Redesigning a nanobody against a Tardiphaga DUF1488 protein

The target is a DUF1488 domain-containing protein from an unclassified Tardiphaga.

Target sequence, possibly a single domain of the protein: MWKWTIKFDKAFEIPTYRVKANGLIVGTIRKLGTEWSWEVAFPGQTMPDECRGTRPTRDECQEAIRETVQALTKGMSRDEAIGMIVSGIYLT

Starting nanobody, numbered sequentially along the chain: EVQLVESGGGLVQAGGSLRLSCAASGSISSIYAMGWYRQAPGKQRVVVASISDDGDIYYSNSVKGRFTISRDNAKNTVYLQMNSLKPEDTAVYYCWLVAAGNVYYWGQGTQVTVSS

Co-folded model of the target and the binder:
Amino acid sequence: MWKWTIKFDKAFEIPTYRVKANGLIVGTIRKLGTEWSWEVAFPGQTMPDECRGTRPTRDECQEAIRETVQALTKGMSRDEAIGMIVSGIYLT
Amino acid sequence: EVQLVESGGGLVQAGGSLRLSCAASGSISSIYAMGWYRQAPGKQRVVVASISDDGDIYYSNSVKGRFTISRDNAKNTVYLQMNSLKPEDTAVYYCWLVAAGNVYYWGQGTQVTVSS
């Protein structure tokens, strides 16, 4: 079971939020004018264009990130999914 | 930028304990998380444990109940207390750190060898 959390990132002038899955950072949400941008960003990995987009609300961006991560980890055990998410840390 | 200095590895008999340390230094404006992964010869790398800036902790199932991750915020140091060690815990253990902007750093590793 995945535990999803969101945390405001005060390091940026633009309203920015980190999205975490089981305590691991998997995505970012930023306010862009009247819309919000979302991005799935696994550490040290280049993500395809399907892993980013915009939505009218922050909550919709959270849902987009959750759906994208779930699609990328479909059919994996929890340990396999976490290993794939963090694989860029250890270059294998 | 950021440098990670690992220590505490070595040779220990099965059932024994070791404590790994990893100190972060340099220009560290915001640490999002720190953690450990390991790699045994001929095996793929696996995350062992992580601890985030808000206190969330992850353990792999293979180490739950035996390993404890903790950190000292004043020293930007993460620790891995490894108890009830088994030969299958033999690996090079690497510290890693996530900083603001999803920038990752990792150390050069410390060898842990658990003999029968």

Every structure and every change in binding described here comes from computation rather than measurement.

1. Is p.Asn102Gln predicted to strengthen or weaken binding? Prediction: Neither; it stays about the same. In the binder's CDR3, Asn102 only grazes target Ile25 and Ala41. The longer glutamine also reaches target Gly27 and Thr28, but just as lightly, and new contacts from binder Trp106 to target Ile89 and Tyr90 bring no net gain. The starting design remains the parent, the best design so far.

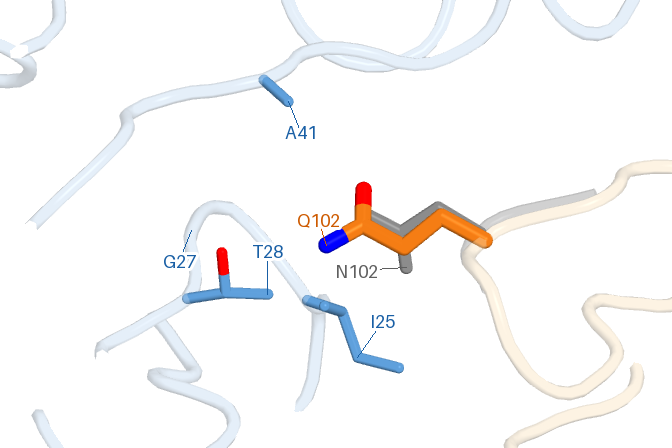
Binder p.Asn102Gln is shown with the old side chain in gray, the new one in orange, and target Ile25, Gly27, Thr28 and Ala41 in blue. Throughout, dashed lines are the polar contacts of just the one model drawn; the description keeps to bonds found in a majority of the models.

2. Does p.Tyr32Thr + p.Tyr104Arg gain or lose predicted affinity against the parent? Prediction: It loses affinity. Binder Tyr32, in CDR1, hydrogen-bonds to target Asp9 and lies against Arg18 and Ile25, while binder Tyr104, in CDR3, covers target Pro43 and Ile89. The mutant cannot be placed reliably. Threonine may be too short, or arginine unsuited to a nonpolar patch. The parent stays.

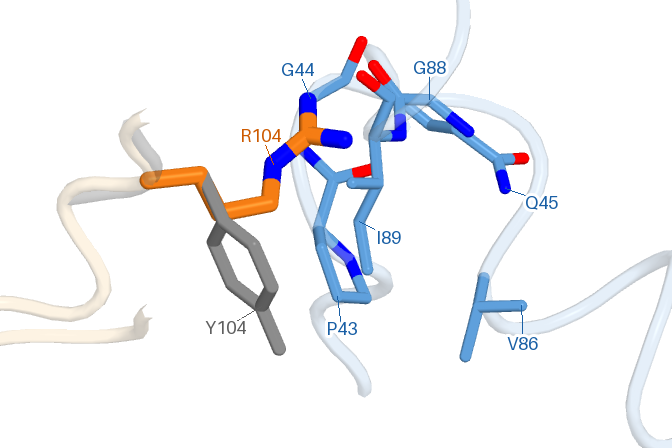
Binder p.Tyr104Arg, laid onto the parent's pose, is shown near target Pro43, Val86 and Ile89.

3. What happens to modelled binding with p.Asp56Gln? Prediction: It gets weaker. Binder Asp56, in CDR2, forms a salt bridge with target Lys20, and the glutamine mutant finds no dependable position on the target. This lone replacement suggests that the negative charge matters here, so aspartate is kept.

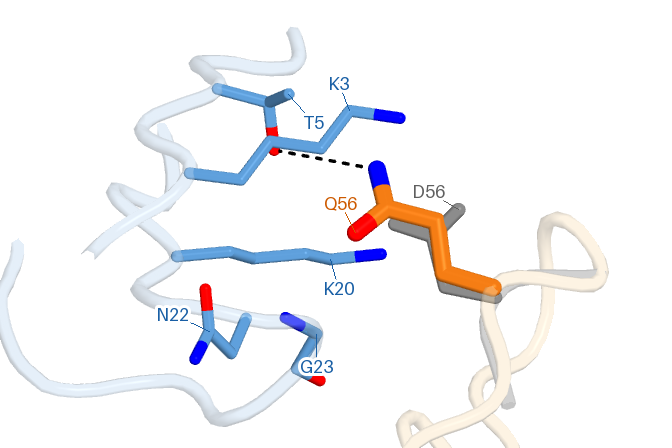
Binder p.Asp56Gln is shown near target Lys3, Lys20, Asn22 and Gly23.

4. If built, would p.Tyr58Asn + p.Tyr104Ile be expected to outbind the parent? Prediction: Most likely, yes. In CDR2, binder Tyr58 hydrogen-bonds to target Asp79 and rests on Ile82. Asparagine instead bonds to the backbone of target Asn22 and to Arg78, apparently linking a loop and a helix. Binder Ile104 keeps target Pro43 but lets go of Ile89. Elsewhere, binder Asp53 gains a salt bridge to target Lys20, and binder Val98 meets target Pro43. The pair shares the credit, and this mutant becomes the parent.

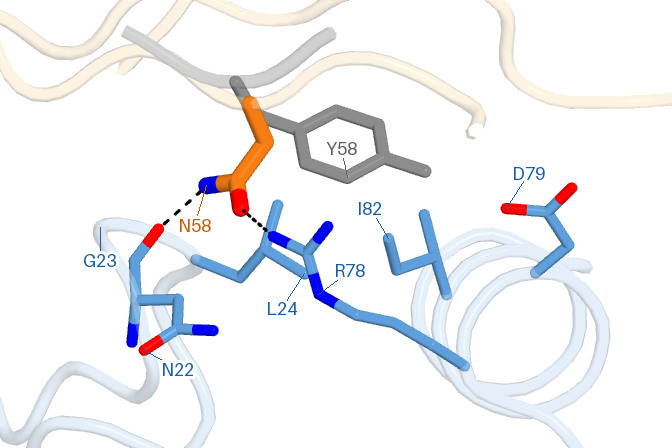
Binder p.Tyr58Asn is shown with target Asn22, Arg78, Asp79 and Ile82.

5. Should p.Asn58His + p.Val98Trp strengthen or weaken binding? Prediction: It should weaken it. The parent uses Asn58 to bond with target Asn22 and Arg78, and Val98, in CDR3, to touch target Pro43. The mutant's placement is uncertain. Either ring could be too bulky for its site, and neither is carried forward.

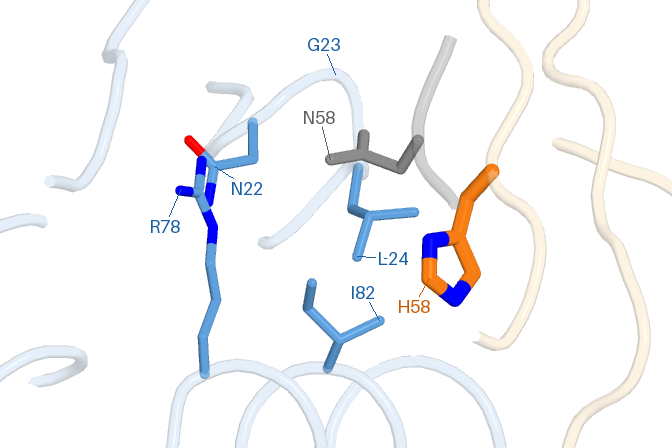
Binder p.Asn58His is shown near target Asn22, Arg78 and Ile82.

6. Is affinity expected to rise or fall with p.Ser52Lys + p.Ile104Trp? Prediction: It falls sharply. Binder Ser52, in CDR2, brushes target Lys20 and Gly23, and binder Ile104 sits on target Pro43. No trustworthy complex emerges. Lysine would put positive charge beside target Lys20, and tryptophan may crowd the proline, but their effects cannot be separated. The parent stands.

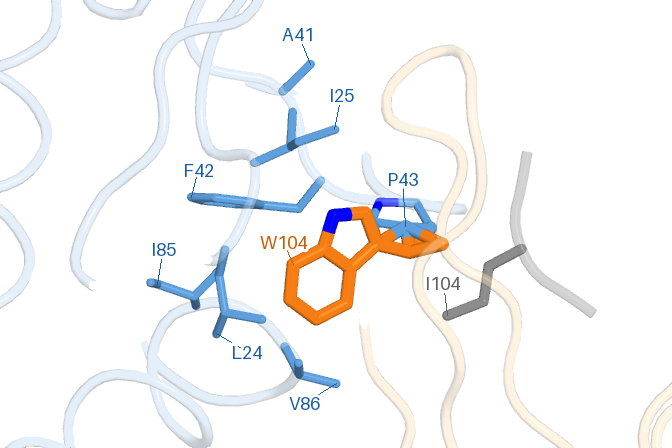
Binder p.Ile104Trp is shown near target Phe42, Pro43 and Val86.

7. What does p.Ala100Phe do to predicted binding? Prediction: It improves it. Neither alanine nor phenylalanine at this CDR3 position touches the target consistently, and binder Tyr32 even loses contact with target Arg18. The contacts do not explain the gain, though an effect on loop shape is conceivable. Phe100 joins the parent.

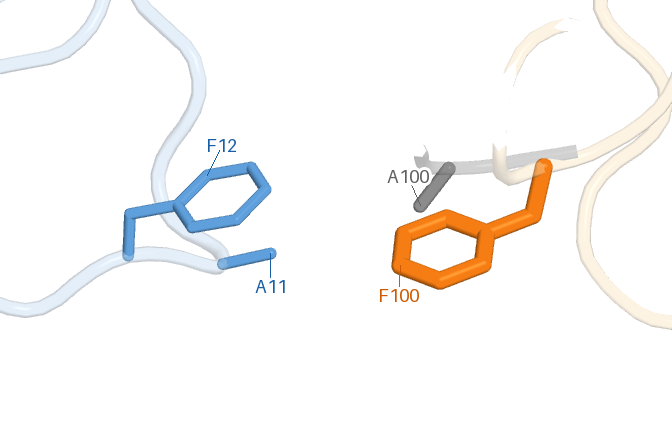
Binder p.Ala100Phe is shown with target Ala11 and Phe12.

8. Would p.Val98Leu be expected to beat the parent? Prediction: Probably not; it would fall short. Both side chains touch target Pro43. Binder Asn58 picks up a hydrogen bond to target Arg78 that the current parent lacks, but binder Asn102 loses a backbone-to-backbone bond with target Gly44. Leucine branches farther from the main chain than valine and may unsettle CDR3. Valine stays.

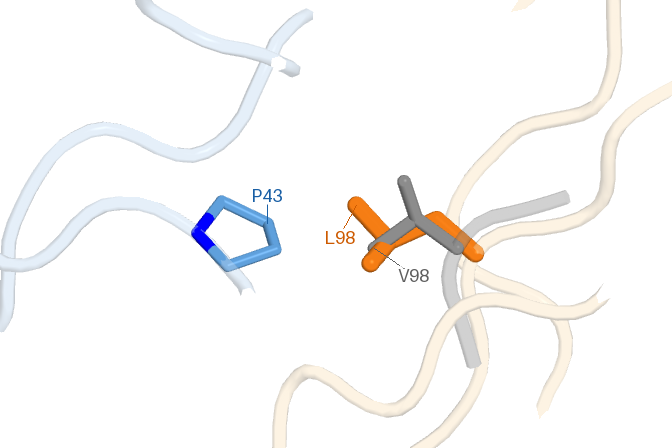
Binder p.Val98Leu is shown with target Pro43.

9. Is p.Tyr32Lys + p.Asn102Leu predicted to tighten or loosen binding? Prediction: It loosens it greatly. Binder Tyr32 rests on target Ile25. Binder Asn102 by now touches target Pro43 and hydrogen-bonds to the backbones of Ala41 and Gly44. The mutant has no credible docked arrangement. Lysine would trade an aromatic surface for a positive charge near target Arg18, a plausible cause, although leucine's share is unknown. Both are dropped.

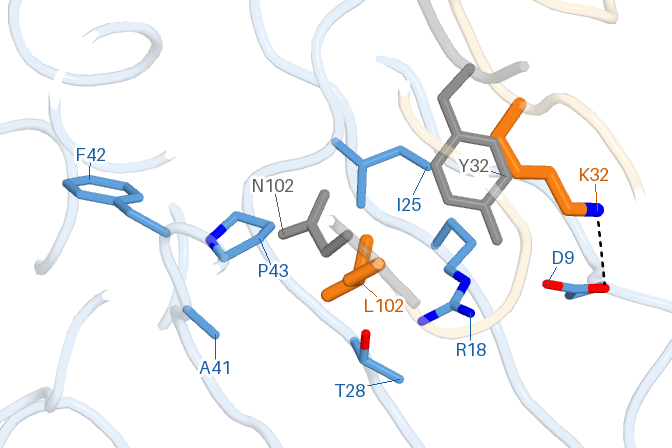
Binder p.Tyr32Lys + p.Asn102Leu is shown near target Asp9, Arg18, Ile25, Ala41 and Pro43.

10. Does p.Asp53Leu + p.Asn102Asp gain or lose computed affinity? Prediction: It loses a great deal. Leucine cannot maintain the salt bridge from binder Asp53, in CDR2, to target Lys20. Aspartate at binder position 102 would bring a charge to the nonpolar side chains of target Ala41 and Pro43. Either could explain why the mutant cannot be docked with confidence. The parent is unchanged.

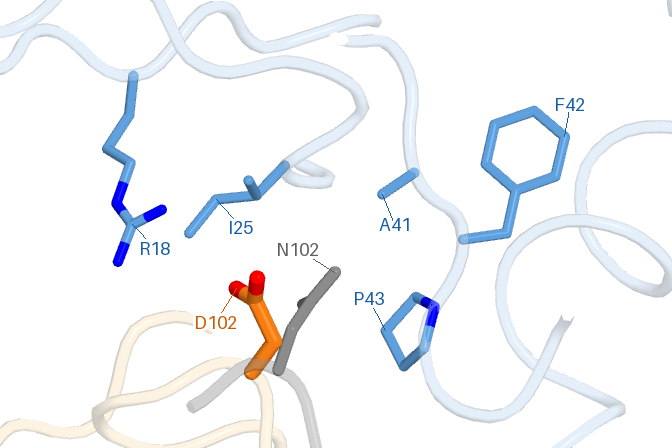
Binder p.Asn102Asp is shown near target Ile25, Ala41, Phe42 and Pro43.

11. What happens to predicted binding if we choose p.Ser50Trp + p.Asn102Tyr? Prediction: Very little; it is roughly unchanged. In CDR2, binder Ser50 hardly reaches target Leu24, whereas tryptophan contacts target Asn22 and Ile82 and bonds to the Asn22 backbone. Binder Tyr102 lies against target Ile25, Thr28 and Ala41, keeping the Gly44 bond but giving up the Ala41 bond and the Pro43 contact. Binder Asn58 also loses a bond to target Asn22. Gains and losses seem to cancel, and the parent stays.

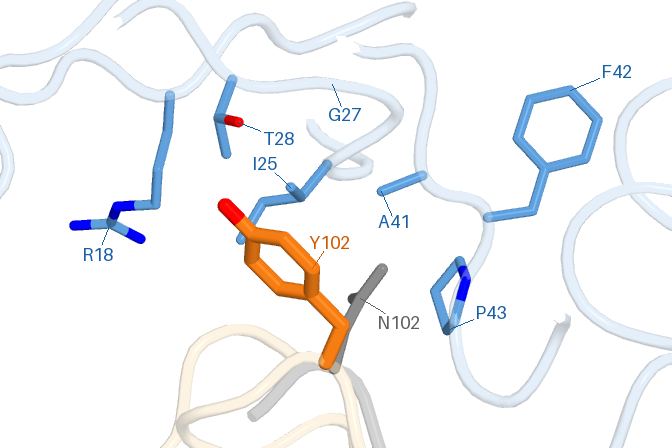
Binder p.Asn102Tyr is shown with target Ile25, Thr28, Ala41 and Pro43.

12. If we built p.Tyr32Asp + p.Ser52Leu, should it outbind the parent? Prediction: Probably not; it would fall far short. Binder Tyr32 lies on target Ile25, and binder Ser52 sits close against target Gly23. The mutant's binding position is unresolved. Aspartate is a poor partner for isoleucine, and leucine may not fit where serine does. Either may be responsible, and neither is kept.

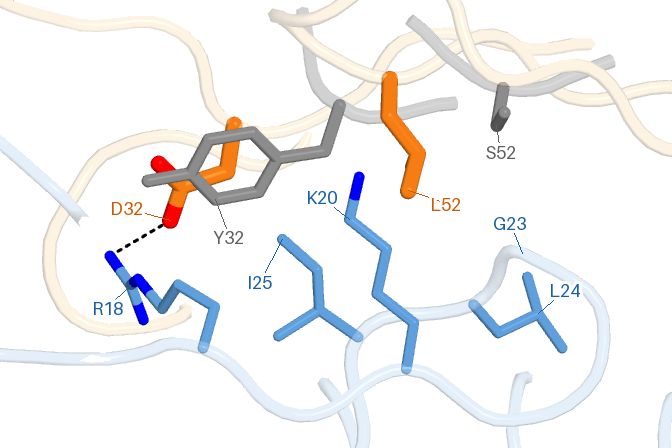
Binder p.Tyr32Asp + p.Ser52Leu is shown near target Arg18, Lys20, Gly23 and Ile25.

13. Is p.Asn58Tyr predicted to strengthen or weaken binding? Prediction: It weakens it. Binder Asn58 hydrogen-bonds to both the backbone and the side chain of target Asn22. Restoring tyrosine exchanges these for a bond to target Asp79 and contact with Arg78, while still touching Ile82. This isolates position 58 and suggests that the grip on the Asn22 loop is worth more. Asparagine stays.

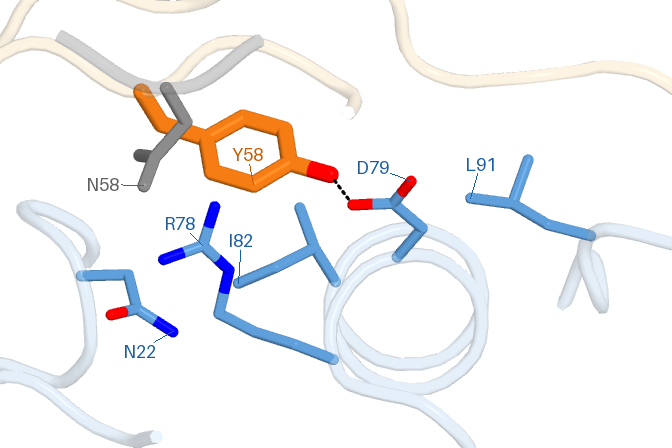
Binder p.Asn58Tyr is shown with target Asn22, Arg78, Asp79 and Ile82.

14. Does modelled affinity go up or down with p.Asp54Lys + p.Trp96Phe? Prediction: It goes far down. Binder Asp54, in CDR2, pairs with target Lys20, and binder Trp96, in CDR3, leans on target Val86. No convincing complex results. Reversing the charge probably turns attraction into repulsion, though the smaller ring at position 96 may cost something too. The parent is retained.

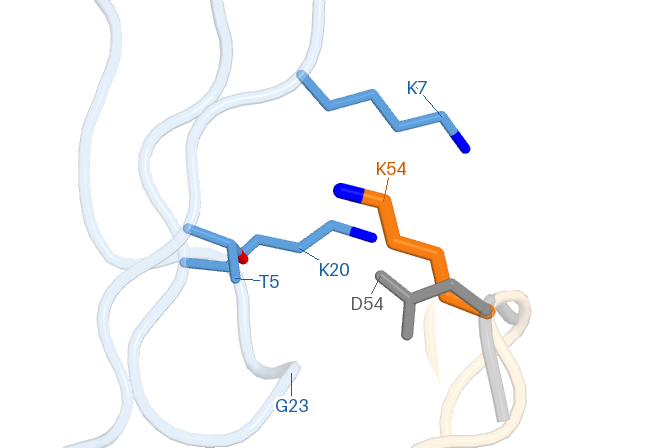
Binder p.Asp54Lys, laid onto the parent's pose, is shown near target Lys7 and Lys20.

15. How is binding expected to respond to p.Ser50Ile? Prediction: It gets weaker. Binder Ser50 only skims target Leu24, while isoleucine makes a nonpolar contact with target Val86. However, binder Ile104 loses its own contact with that valine, and binder Asn102 loses its backbone bond to target Gly44. The new contact may come at the expense of CDR3's fit, so serine remains.

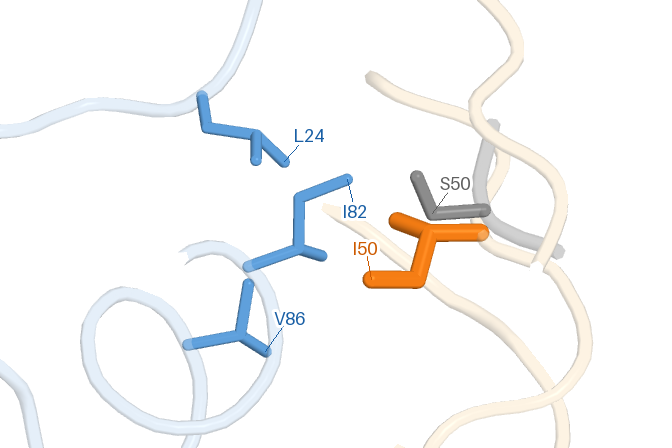
Binder p.Ser50Ile is shown with target Leu24, Ile82 and Val86.

16. Would p.Val98Ile be expected to bind better than the parent? Prediction: Most likely, yes. The binder's side chain still rests on target Pro43, and binder Asn102 gains contact with target Ile25. Unlike leucine, isoleucine keeps valine's branch next to the main chain, so it may add nonpolar surface without disturbing the loop. This mutant becomes the parent.

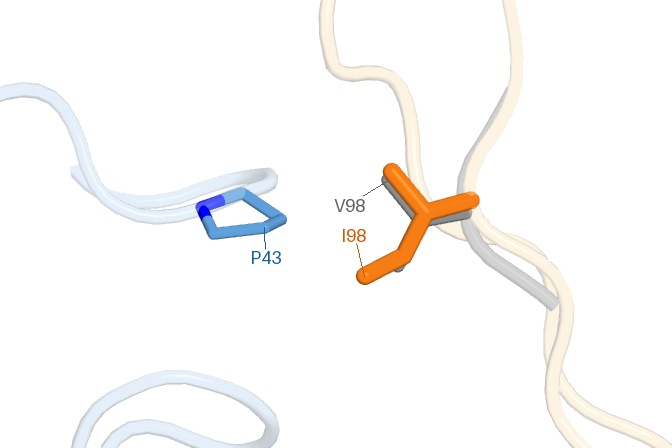
Binder p.Val98Ile is shown with target Pro43.

17. In this parent, should p.Asn58Tyr strengthen or weaken binding? Prediction: It should weaken it, as before. Binder Tyr58 again touches target Arg78 and Ile82 and bonds to Asp79, abandoning the hydrogen bonds to Asn22. A new bond from binder Asn61 to target Arg78 evidently does not compensate. Asparagine is kept.

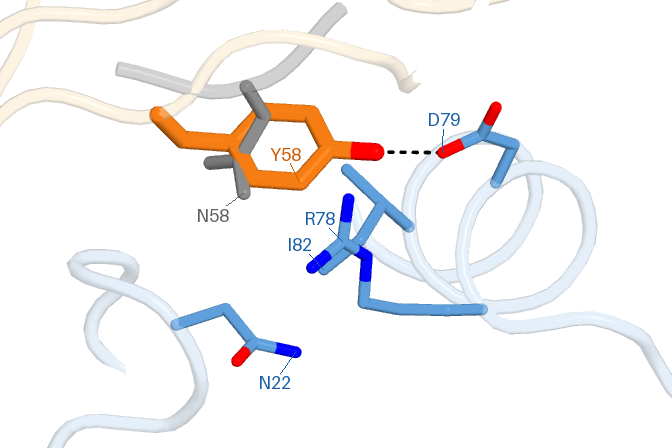
Binder p.Asn58Tyr is shown in the Ile98 background with target Asn22, Arg78, Asp79 and Ile82.

18. Does p.Ala33Val + p.Asn102Gln gain or lose predicted affinity? Prediction: It gains affinity. In CDR1, binder Ala33 scarcely meets target Leu24, whereas valine nestles against both Leu24 and Ile25. Binder Tyr32 leaves target Ile25, and binder Ile31 settles onto target Lys7, Asp9 and Arg18. Binder Gln102 holds target Ala41 and its backbone bond but releases Ile25, Pro43 and Gly44. Glutamine alone was neutral in the starting design, which hints at valine as the cause, but the background has since changed. Both enter the parent.

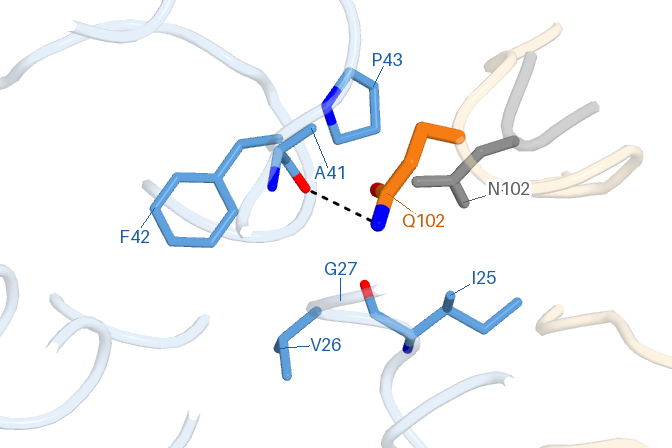
Binder p.Asn102Gln is shown with target Ile25, Ala41, Phe42 and Pro43.

19. What happens to computed binding with p.Gln102Ile + p.Ile104Leu? Prediction: It improves. Binder Ile102 gives up glutamine's hydrogen bond to target Ala41 and spreads across Ala41, Phe42 and Pro43. At binder position 104, leucine only brushes target Pro43 and Val86, which isoleucine contacted firmly. Better nonpolar coverage from position 102 is a plausible reason, though neither replacement is tested alone. Both are carried forward.

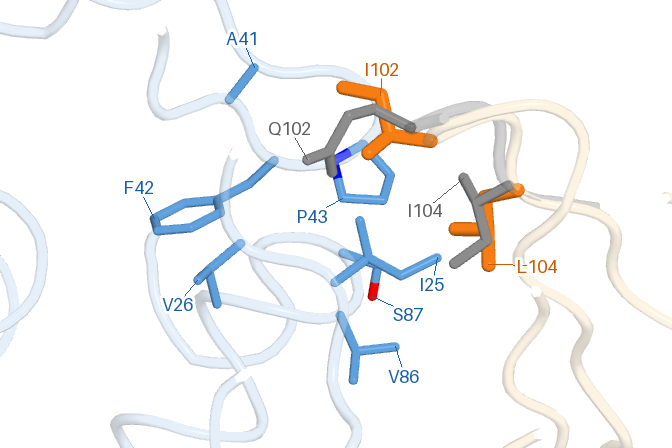
Binder p.Gln102Ile + p.Ile104Leu is shown with target Ala41, Phe42, Pro43 and Val86.

That last mutant is the best design overall. It differs from the start by p.Ala33Val + p.Tyr58Asn + p.Val98Ile + p.Ala100Phe + p.Asn102Ile + p.Tyr104Leu, is predicted to bind far better, and has a confidently modelled interface.

Final sequence: EVQLVESGGGLVQAGGSLRLSCAASGSISSIYVMGWYRQAPGKQRVVVASISDDGDINYSNSVKGRFTISRDNAKNTVYLQMNSLKPEDTAVYYCWLIAFGIVLYWGQGTQVTVSS

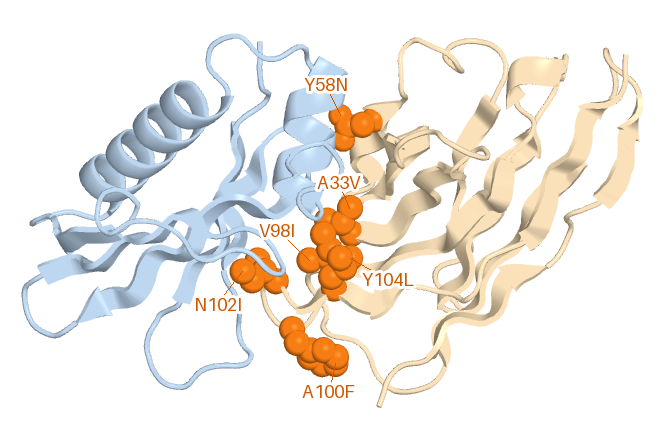
The whole final complex is shown with the target in pale blue, the binder in pale orange, and the side chains that differ from the start as orange spheres.

What, then, does this target want from a binder? The predictions favor an acidic CDR2, with binder Asp53 and Asp54 pairing with target Lys7 and Lys20, and binder Asp56 with target Lys3. Beside these, they favor a small residue at binder position 52, against target Gly23, and asparagine at 58 to hydrogen-bond with target Asn22 and Arg78.

Elsewhere they favor medium-sized, branched, nonpolar side chains. Binder Ile31 and Val33 cover target Ile25, with Val33 also reaching Leu24, while binder Ile98 and Ile102 cover the patch around target Pro43. Binder Trp96 rests on target Val86, and the framework adds Val47 against target Ile82, and Tyr37 and Arg45 against target Ile89. Binder Phe100 is favored for reasons the contacts do not reveal.

The predictions argue most directly against glutamine at binder position 56, tyrosine at 58, leucine at 98 and isoleucine at 50. They also discourage removing the other CDR2 aspartates, enlarging Ser52, replacing Tyr32 with a small or charged residue, and placing charge or tryptophan against target Pro43, although each of these warnings rests on paired replacements.